The surface this binder covers is a long, mostly hydrophobic stretch of helices, with arginines at either end. It belongs to a VanZ-like domain-containing protein from Blastocatellia, and the binder is a 65-residue minibinder with two helices joined by a loop.

Target: MIKRTLSRNDVKNPSSAWQRLGRYGPLFFWILLIAFASTSEFSALNTSTVVRPLLLWFFPNLSEARIAAIHFLIRKTAHFTEYAVLAFLARRAFITSSNAFIQRHWFQVGVILVVIYSLLDEFHQSFEPSRTASIYDSAIDVAGGLSVLLVLKLYDKRVGRHAVQNG

Starting binder: DDFLDRDDEFFFELLFRAYPYIFEAFFAPILLPGPPGPNYNYYYFFVFRKFLEDVEELLRRFERR

In silico complex, binder last:
Amino acid sequence: MIKRTLSRNDVKNPSSAWQRLGRYGPLFFWILLIAFASTSEFSALNTSTVVRPLLLWFFPNLSEARIAAIHFLIRKTAHFTEYAVLAFLARRAFITSSNAFIQRHWFQVGVILVVIYSLLDEFHQSFEPSRTASIYDSAIDVAGGLSVLLVLKLYDKRVGRHAVQNG
Amino acid sequence: DDFLDRDDEFFFELLFRAYPYIFEAFFAPILLPGPPGPNYNYYYFFVFRKFLEDVEELLRRFERR
Repeated sequence: MIKRTLSRNDVKNPSSAWQRLGRYGPLFFWILLIAFASTSEFSALNTSTVVRPLLLWFFPNLSEARIAAIHFLIRKTAHFTEYAVLAFLARRAFITSSNAFIQRHWFQVGVILVVIYSLLDEFHQSFEPSRTASIYDSAIDVAGGLSVLLVLKLYDKRVGRHAVQNG
Repeated sequence: DDFLDRDDEFFFELLFRAYPYIFEAFFAPILLPGPPGPNYNYYYFFVFRKFLEDVEELLRRFERR
């Protein structure tokens, strides 16, 4: 009771642990989640097994061509959202980083992160027969991440985040 | 920490404002008559332009806070 539970403030400091989980946990979890979503087996299994039955449940007379078009749009929007959230979580972690270089250059580091993950996703998809679809996927991924990074950069300039950046 | 809460609020509102436009874009093949074509391009352009207007409004609102 005394030694194991109470004696170590580091172990019993939930605010510090909560702060670390709140700042770094979501970014690493999302990076892992994108990595799993990049696998062709996982991506195809997850999207086709959910989308088709759900569409037919709400729209039972939907043609196969329309189902395929909607599925394609859902996949592209998912790629966009994945990288948009990645960009946000990266900024959130980088602006609170103890590394002064990363904190000062969060935008550039974020851009590099987004581009690297887009290239890794394109490389993984190069095992697929569709070369044209791979190019569009990469463009959507970069557009998603860059769009959010640019909006957040504008937000910083217009809202005035001087205390966070200078501190 | 207060700045992180404001940043989280901004991003959440940004994404929340985006999803109705994304849902409209998803359902364009269901909502619009006929096969995909140039009318779909005009529809997507209109949706995107309305979204950009919402982003600008959101930026102005947070600028005033």

All structures and binding outcomes here are computed, not measured. Each round changes the best design so far, called the reference, and is compared with it.

## Round 1: A18M

Binder A18, in the first helix, has no lasting contact with the target. A18M is predicted to enhance affinity over the starting design and becomes the reference. The methionine reaches target F80 and V148, and binder F23 picks up target T77. A long, flexible side chain probably fills hydrophobic space that alanine leaves empty.

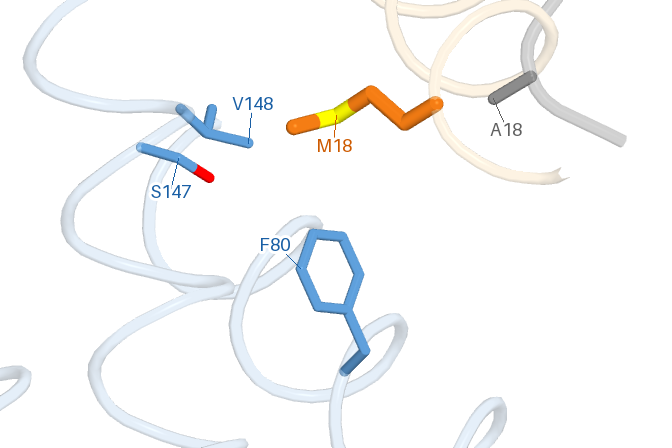
A18M beside target F80, S147 and V148, with the old side chain in gray, the new one in orange and target residues in blue. Dashes in these pictures mark polar contacts in a single prediction; some don't hold up in repeat predictions, and the text doesn't count them.

## Round 2: M18Y

M18Y replaces the methionine lying against target F80 and V148. Predicted binding is greatly diminished, and M18 stays. The variant has no reliable placement on the target, perhaps because a rigid ring with a polar tip cannot fit where methionine bends into place.

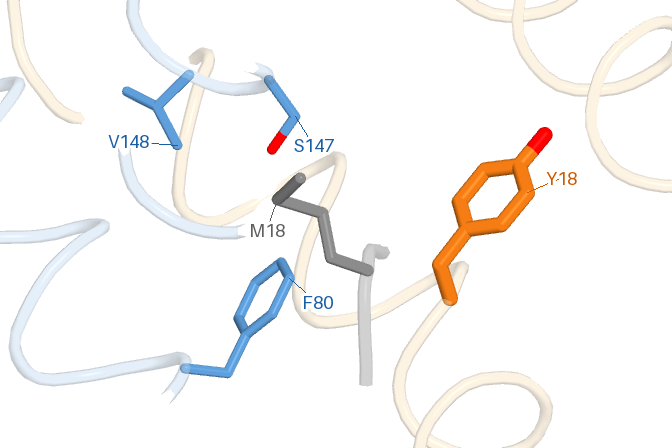
M18Y laid onto the reference pose, near target F80, S147 and V148.

## Round 3: F11L

Binder F11 sits among target A84, V85, F88 and V148. When F11L is modeled, the complex is strongly destabilized, so F11 stays. No convincing binding arrangement emerges. Leucine is also hydrophobic, which suggests that this patch needs the size and flat face of phenylalanine.

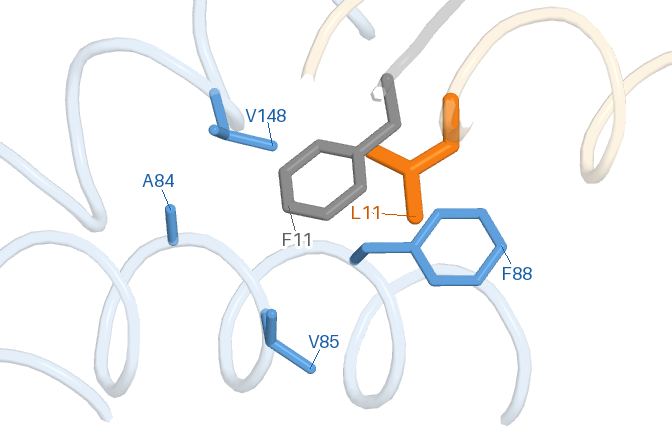
F11L with target A84, V85, F88 and V148.

## Round 4: R6W, Y19D and F23L

In the first helix, binder R6 touches target V159, binder Y19 rests on target T77 and hydrogen-bonds to T81, and binder F23 meets target L73 and T77. With R6W, Y19D and F23L in place, the binder is predicted to fall far short of the reference, and all three are dropped. Its position becomes uncertain. Burying an aspartate could be costly, but the other changes may matter as much.

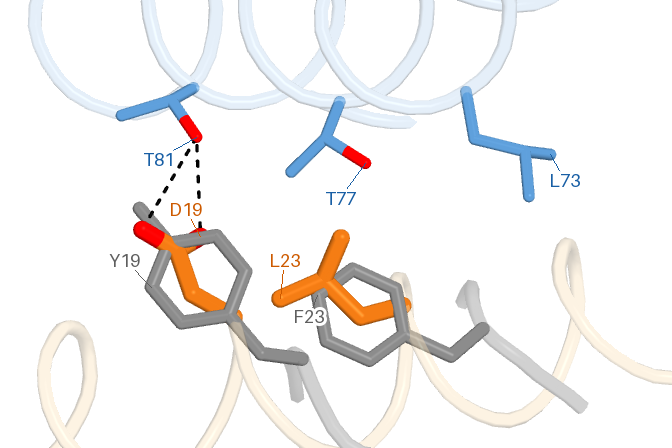
Y19D and F23L with target L73, T77 and T81.

## Round 5: M18I and E63Y

M18I alters the contact with target F80 and V148, while E63Y removes a salt bridge from the second helix to target R158. The result is predicted to be a much looser binder and is not kept. With no dependable model of the complex, either isoleucine's branched shape or the missing charge could be responsible.

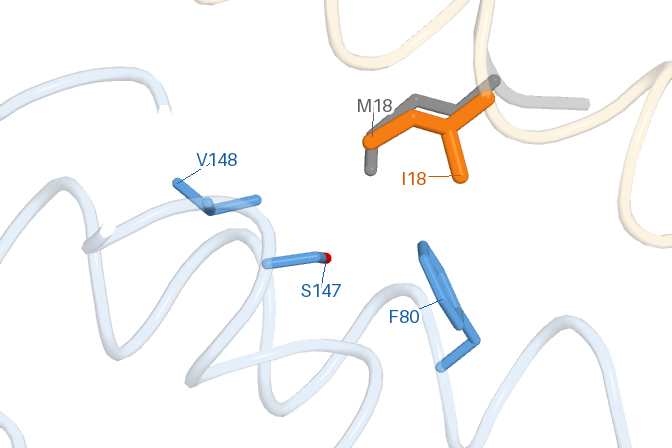
M18I laid onto the reference pose, near target F80, S147 and V148.

## Round 6: F11Y and E63I

F11Y adds a hydroxyl to the ring beside target A84, V85, F88 and V148, and E63I replaces the partner of target R158. The pair is predicted to reduce affinity sharply and is discarded. The binder finds no clear seat. A hydroxyl may suit this oily patch poorly, though the lost salt bridge clouds the reading.

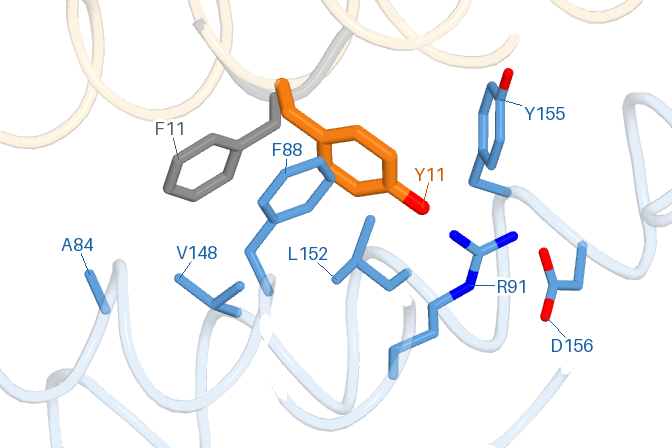
F11Y laid onto the reference pose, with target residues including A84, F88, V148 and Y155.

## Round 7: F11Y and L14K

The same F11Y now comes with L14K, at a binder leucine that touches target V151. Modeled binding is severely diminished, and the reference stands. Again the placement is unreliable. Both changes bring polar groups to hydrophobic surface, a plausible cause, but neither is tested alone.

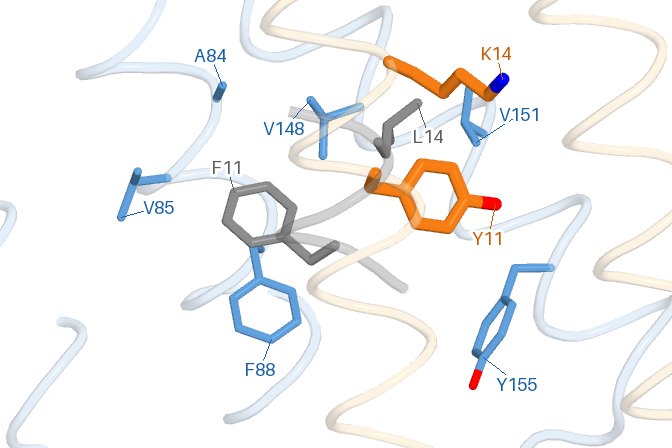
F11Y and L14K laid onto the reference pose, with target residues including F88, V148 and V151.

## Round 8: F27P

Binder F27, late in the first helix, leans on target L73. When F27P is modeled, the complex is about as stable as before, and the change is not carried forward. Proline makes no persistent contact, and binder F26 also loses target L73. Meanwhile binder L15 and Y19 gain target F80, and binder L59 gains target R158, which may offset the losses.

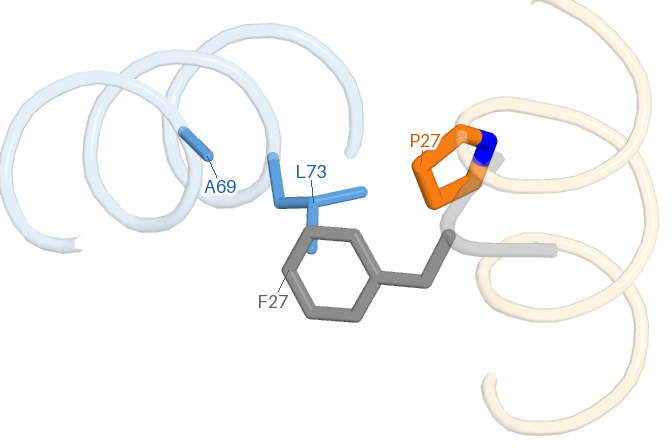
F27P near target A69 and L73.

## Round 9: L15S

Binder L15 only grazes target A84. With L15S in place, the binder is predicted to underperform the reference badly, so leucine stays. No credible complex forms, which so light a contact does not explain. Leucine may support the binder's own helix or fold in a way serine cannot.

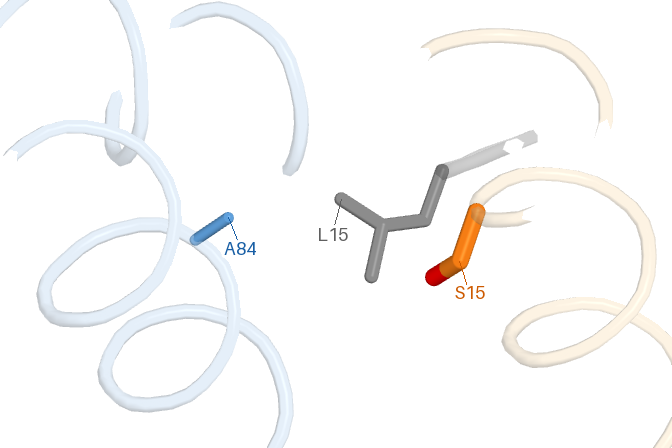
L15S near target A84.

## Round 10: Y19H and P33E

Binder Y19 touches target T77 and hydrogen-bonds to T81, while binder P33, in the loop, has no regular partner. Y19H with P33E is predicted to give a tighter binder, and this becomes the reference.

H19 keeps the hydrogen bond and nestles against target T81, and E33 forms a salt bridge with target R66. Binder F27, I30 and L31 gain target I74, R66 and F59 respectively, although binder F23 loses target T77. The charge pair may anchor the loop, but the compact histidine could also contribute.

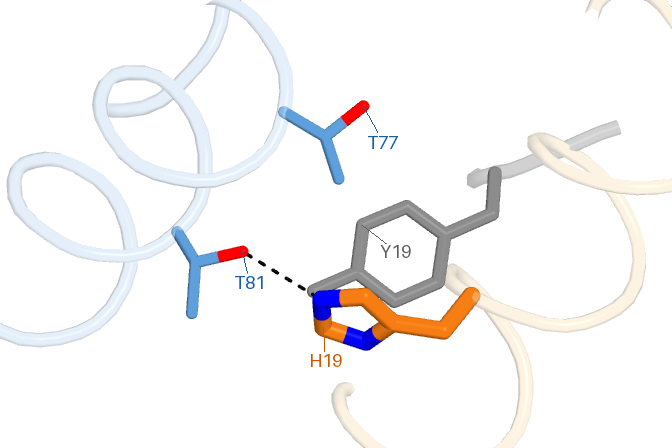
Y19H with target T77 and T81.

## Round 11: F3D, P38E and R60E

In the reference, binder F3 and P38 have no consistent target contacts, and binder R60 brushes target R158. Together, F3D, P38E and R60E are predicted to enhance affinity, and all three are carried forward.

D3 meets target H162, E38 remains unengaged, and E60 still only skims target R158. Binder R6 gains hydrogen bonds to target Y155 and the backbone of G160. Added negative charge may suit this arginine-rich end of the site, though no single change can take the credit.

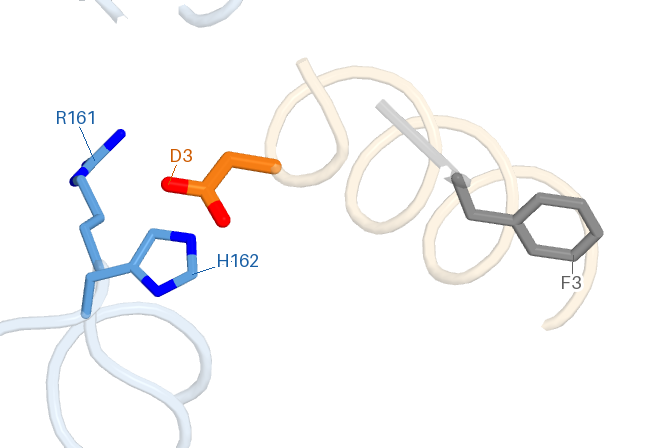
F3D near target R161 and H162, with the old binder laid onto the new pose.

## Round 12: I30V

Binder I30, at the end of the first helix, touches target R66 and I70 and makes a backbone hydrogen bond to R66. With I30V, predicted binding is preserved, and the reference is unchanged. Valine keeps both neighbors, though not the hydrogen bond, so a slightly smaller branched side chain seems sufficient.

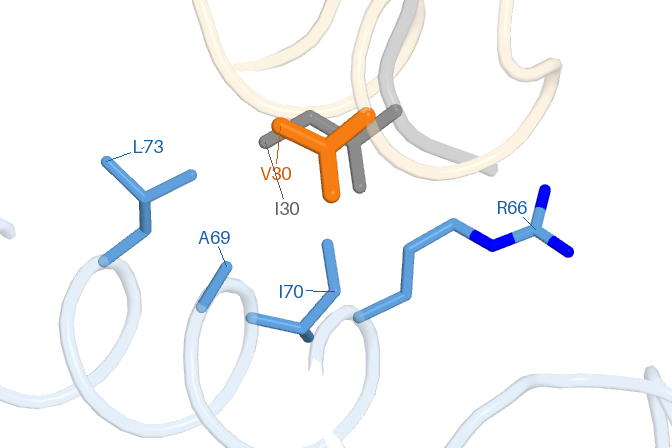
I30V with target R66, A69, I70 and L73.

## Round 13: I30Y

I30Y puts an aromatic ring at the same contact with target R66 and I70. The modeled complex is destabilized, and I30 stays. Tyrosine lies against target A69 and L73 instead, while binder F27, L31 and E33 lose their packing against target I74, F59 and R66 respectively. The ring is probably too bulky for isoleucine's place and shifts its neighbors.

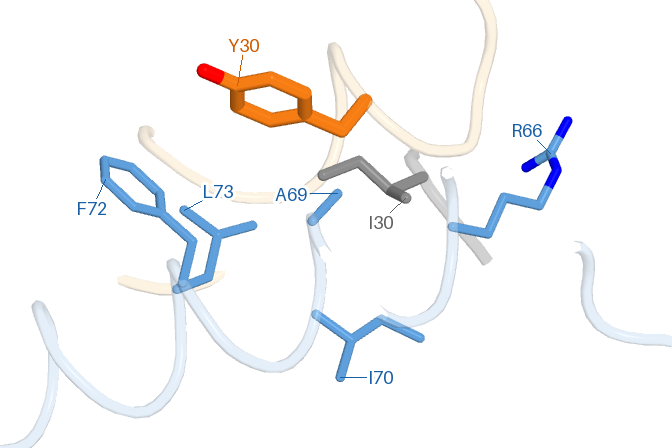
I30Y with target R66, A69, I70, F72 and L73.

## Round 14: I30S

I30S swaps the isoleucine beside target R66 and I70 for a small polar residue. The binder is predicted to underperform the reference and is set aside. Serine holds no stable contact. Binder F26 gains target F72 and K76, but binder F27 loses target I74, and binder L31 loses target F59 and I70. Position 30 appears to need a medium-sized hydrophobic group to keep this region seated.

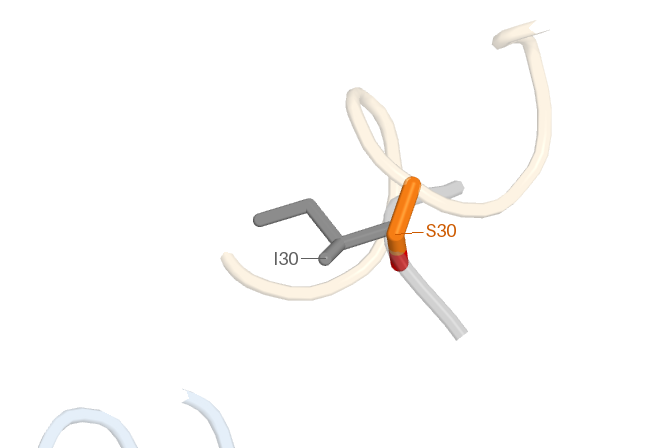
I30S, with the old binder laid onto the new pose and no target residue close enough to draw.

## Round 15: E24I, F27I and I30V

Binder E24 has no regular target contact, binder F27 now spans target I70, L73 and I74, and binder I30 meets target R66 and I70. With E24I, F27I and I30V, the binder is predicted to be about as tight as the reference, which is retained.

I24 stays unengaged, I27 keeps only target L73, and V30 holds isoleucine's contacts, hydrogen bond included. Binder V55 loses target V151. As in round 8, the ring at position 27 looks dispensable.

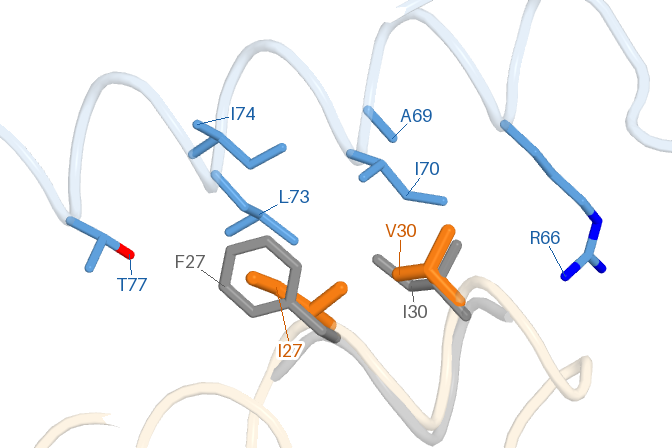
I30V and F27I with target residues including R66, I70, L73 and I74.

## Round 16: L4F, L31Y and L59E

Binder L4 touches target T96, binder L31 touches target F59 and I70, and binder L59, in the second helix, lies along target L154 and Y155. L4F, L31Y and L59E together are predicted to reduce affinity greatly, and none is kept. The binder has no well-defined position. Charge at position 59 or bulk at the other two could each disturb the packing.

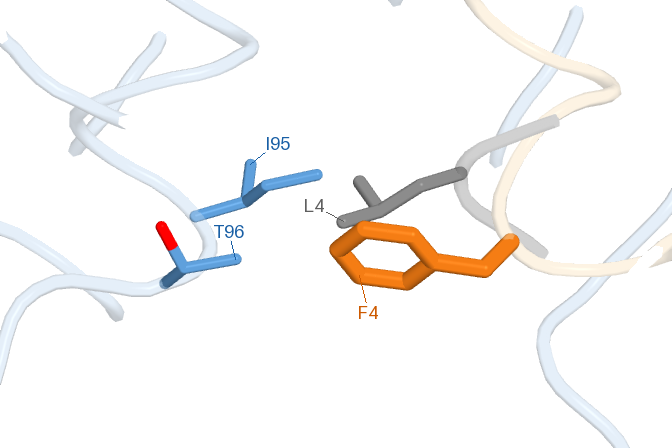
L4F laid onto the reference pose, near target I95 and T96.

## Round 17: L15A and F62W

Binder L15 lightly contacts target T81, A84 and V85, and binder F62 rests against target Y155. With L15A and F62W, predicted binding is greatly diminished, so both are dropped.

A15 falls out of contact, and W62 merely skims target Y155 and V159. Binder I30 gains target L73, but binder R6 loses target V159, binder F11 loses target A84, and binder H19 loses its hydrogen bond to target T81. This fits round 9's hint that position 15 needs bulk, although tryptophan may share the blame.

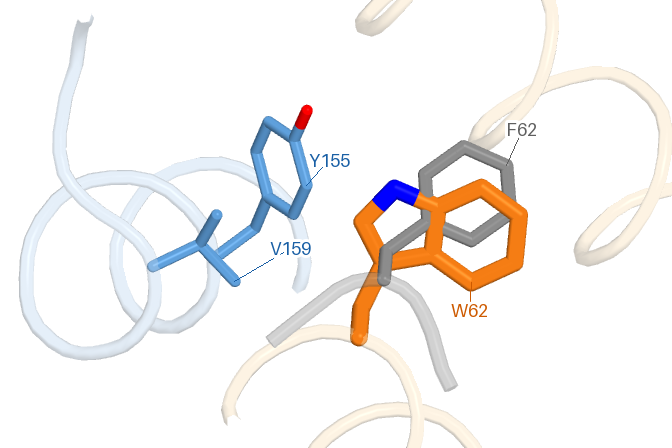
F62W with target Y155 and V159.

## Round 18: R6L and F27T

Binder R6 touches target V159 and hydrogen-bonds to Y155 and the G160 backbone, while binder F27 covers target I70, L73 and I74. When R6L and F27T are modeled, the complex is strongly destabilized, and the reference stands.

L6 only brushes target Y155 and V159, and T27 only grazes target L73. Binder I30 and L31 lose packing, while binder F23 and F26 find new contacts. Since position 27 tolerates other replacements, arginine's lost hydrogen bonds are a reasonable suspect, but threonine is not tested alone.

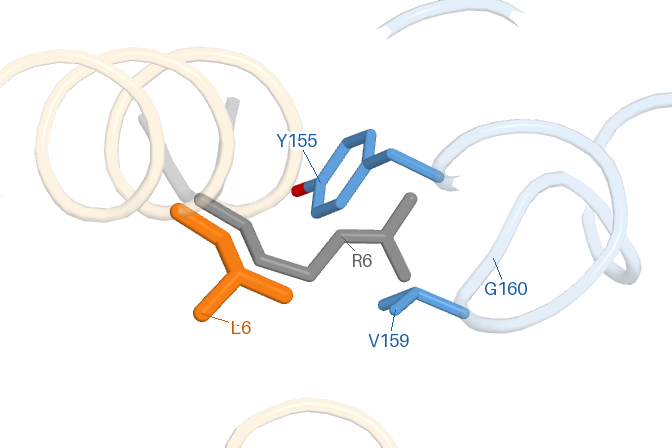
R6L with target Y155, V159 and G160.

## Round 19: F46D

Binder F46, in the second helix, has no sustained contact with the target. With F46D in place, the binder is predicted to roughly match the reference, and the change is not adopted. Aspartate is likewise unengaged. Binder E33 loses its salt bridge to target R66, which suggests that this bridge is not essential.

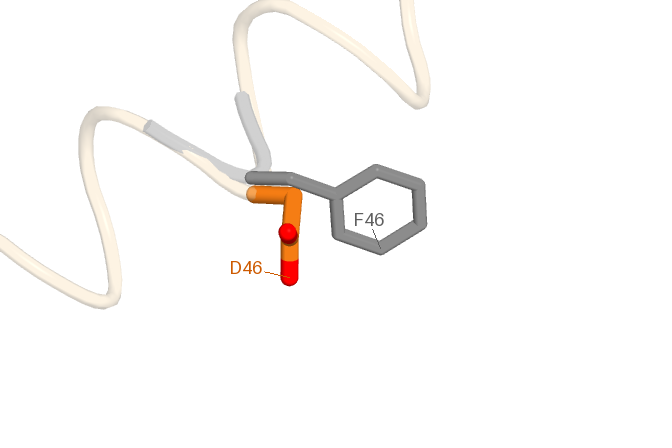
F46D, with no target residue close enough to draw.

## What this target wants

The best design comes from round 11 and carries F3D, A18M, Y19H, P33E, P38E and R60E. It is predicted to bind far better than the starting design, with a confidently modeled interface.

Final binder: DDDLDRDDEFFFELLFRMHPYIFEAFFAPILLEGPPGENYNYYYFFVFRKFLEDVEELLERFERR

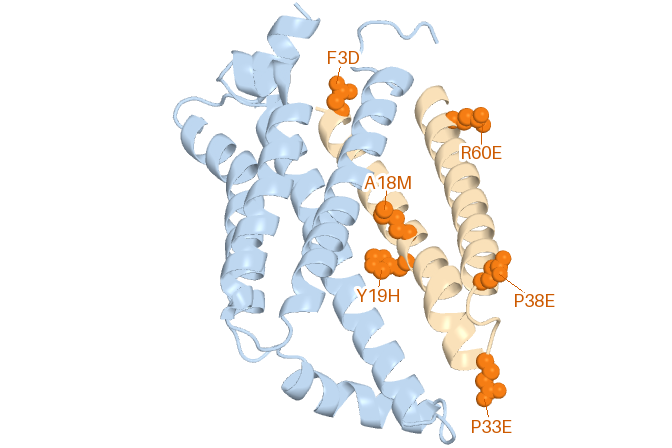
The final complex, with the target in pale blue, the binder in pale orange and side chains that differ from the start as orange spheres.

The predictions favor a closely fitted hydrophobic face on the binder's first helix: phenylalanine at 11 against target A84, V85, F88 and V148, flexible methionine at 18 against target F80 and V148, and leucine at 15 despite its light contact. Binder position 30 suits isoleucine or valine beside target R66 and I70, while positions 27 and 46 are more forgiving. Binder F10, L14, L59 and F62 cover the target helix around V151 and Y155, though their individual worth is untested.

Polar contacts complete the favored design. Binder H19 hydrogen-bonds to target T81, and binder R6 to target Y155 and G160. Acidic binder residues pair with target arginines: D7 with R91, D8 with R92, E33 with R66, and E56 and E63 with R158.

The clearest things to avoid, by these predictions, are leucine at binder position 11, serine at 15, tyrosine at 18, and tyrosine or serine at 30. Replacing binder R6 or E63 also looks risky, although that evidence comes only from combined changes.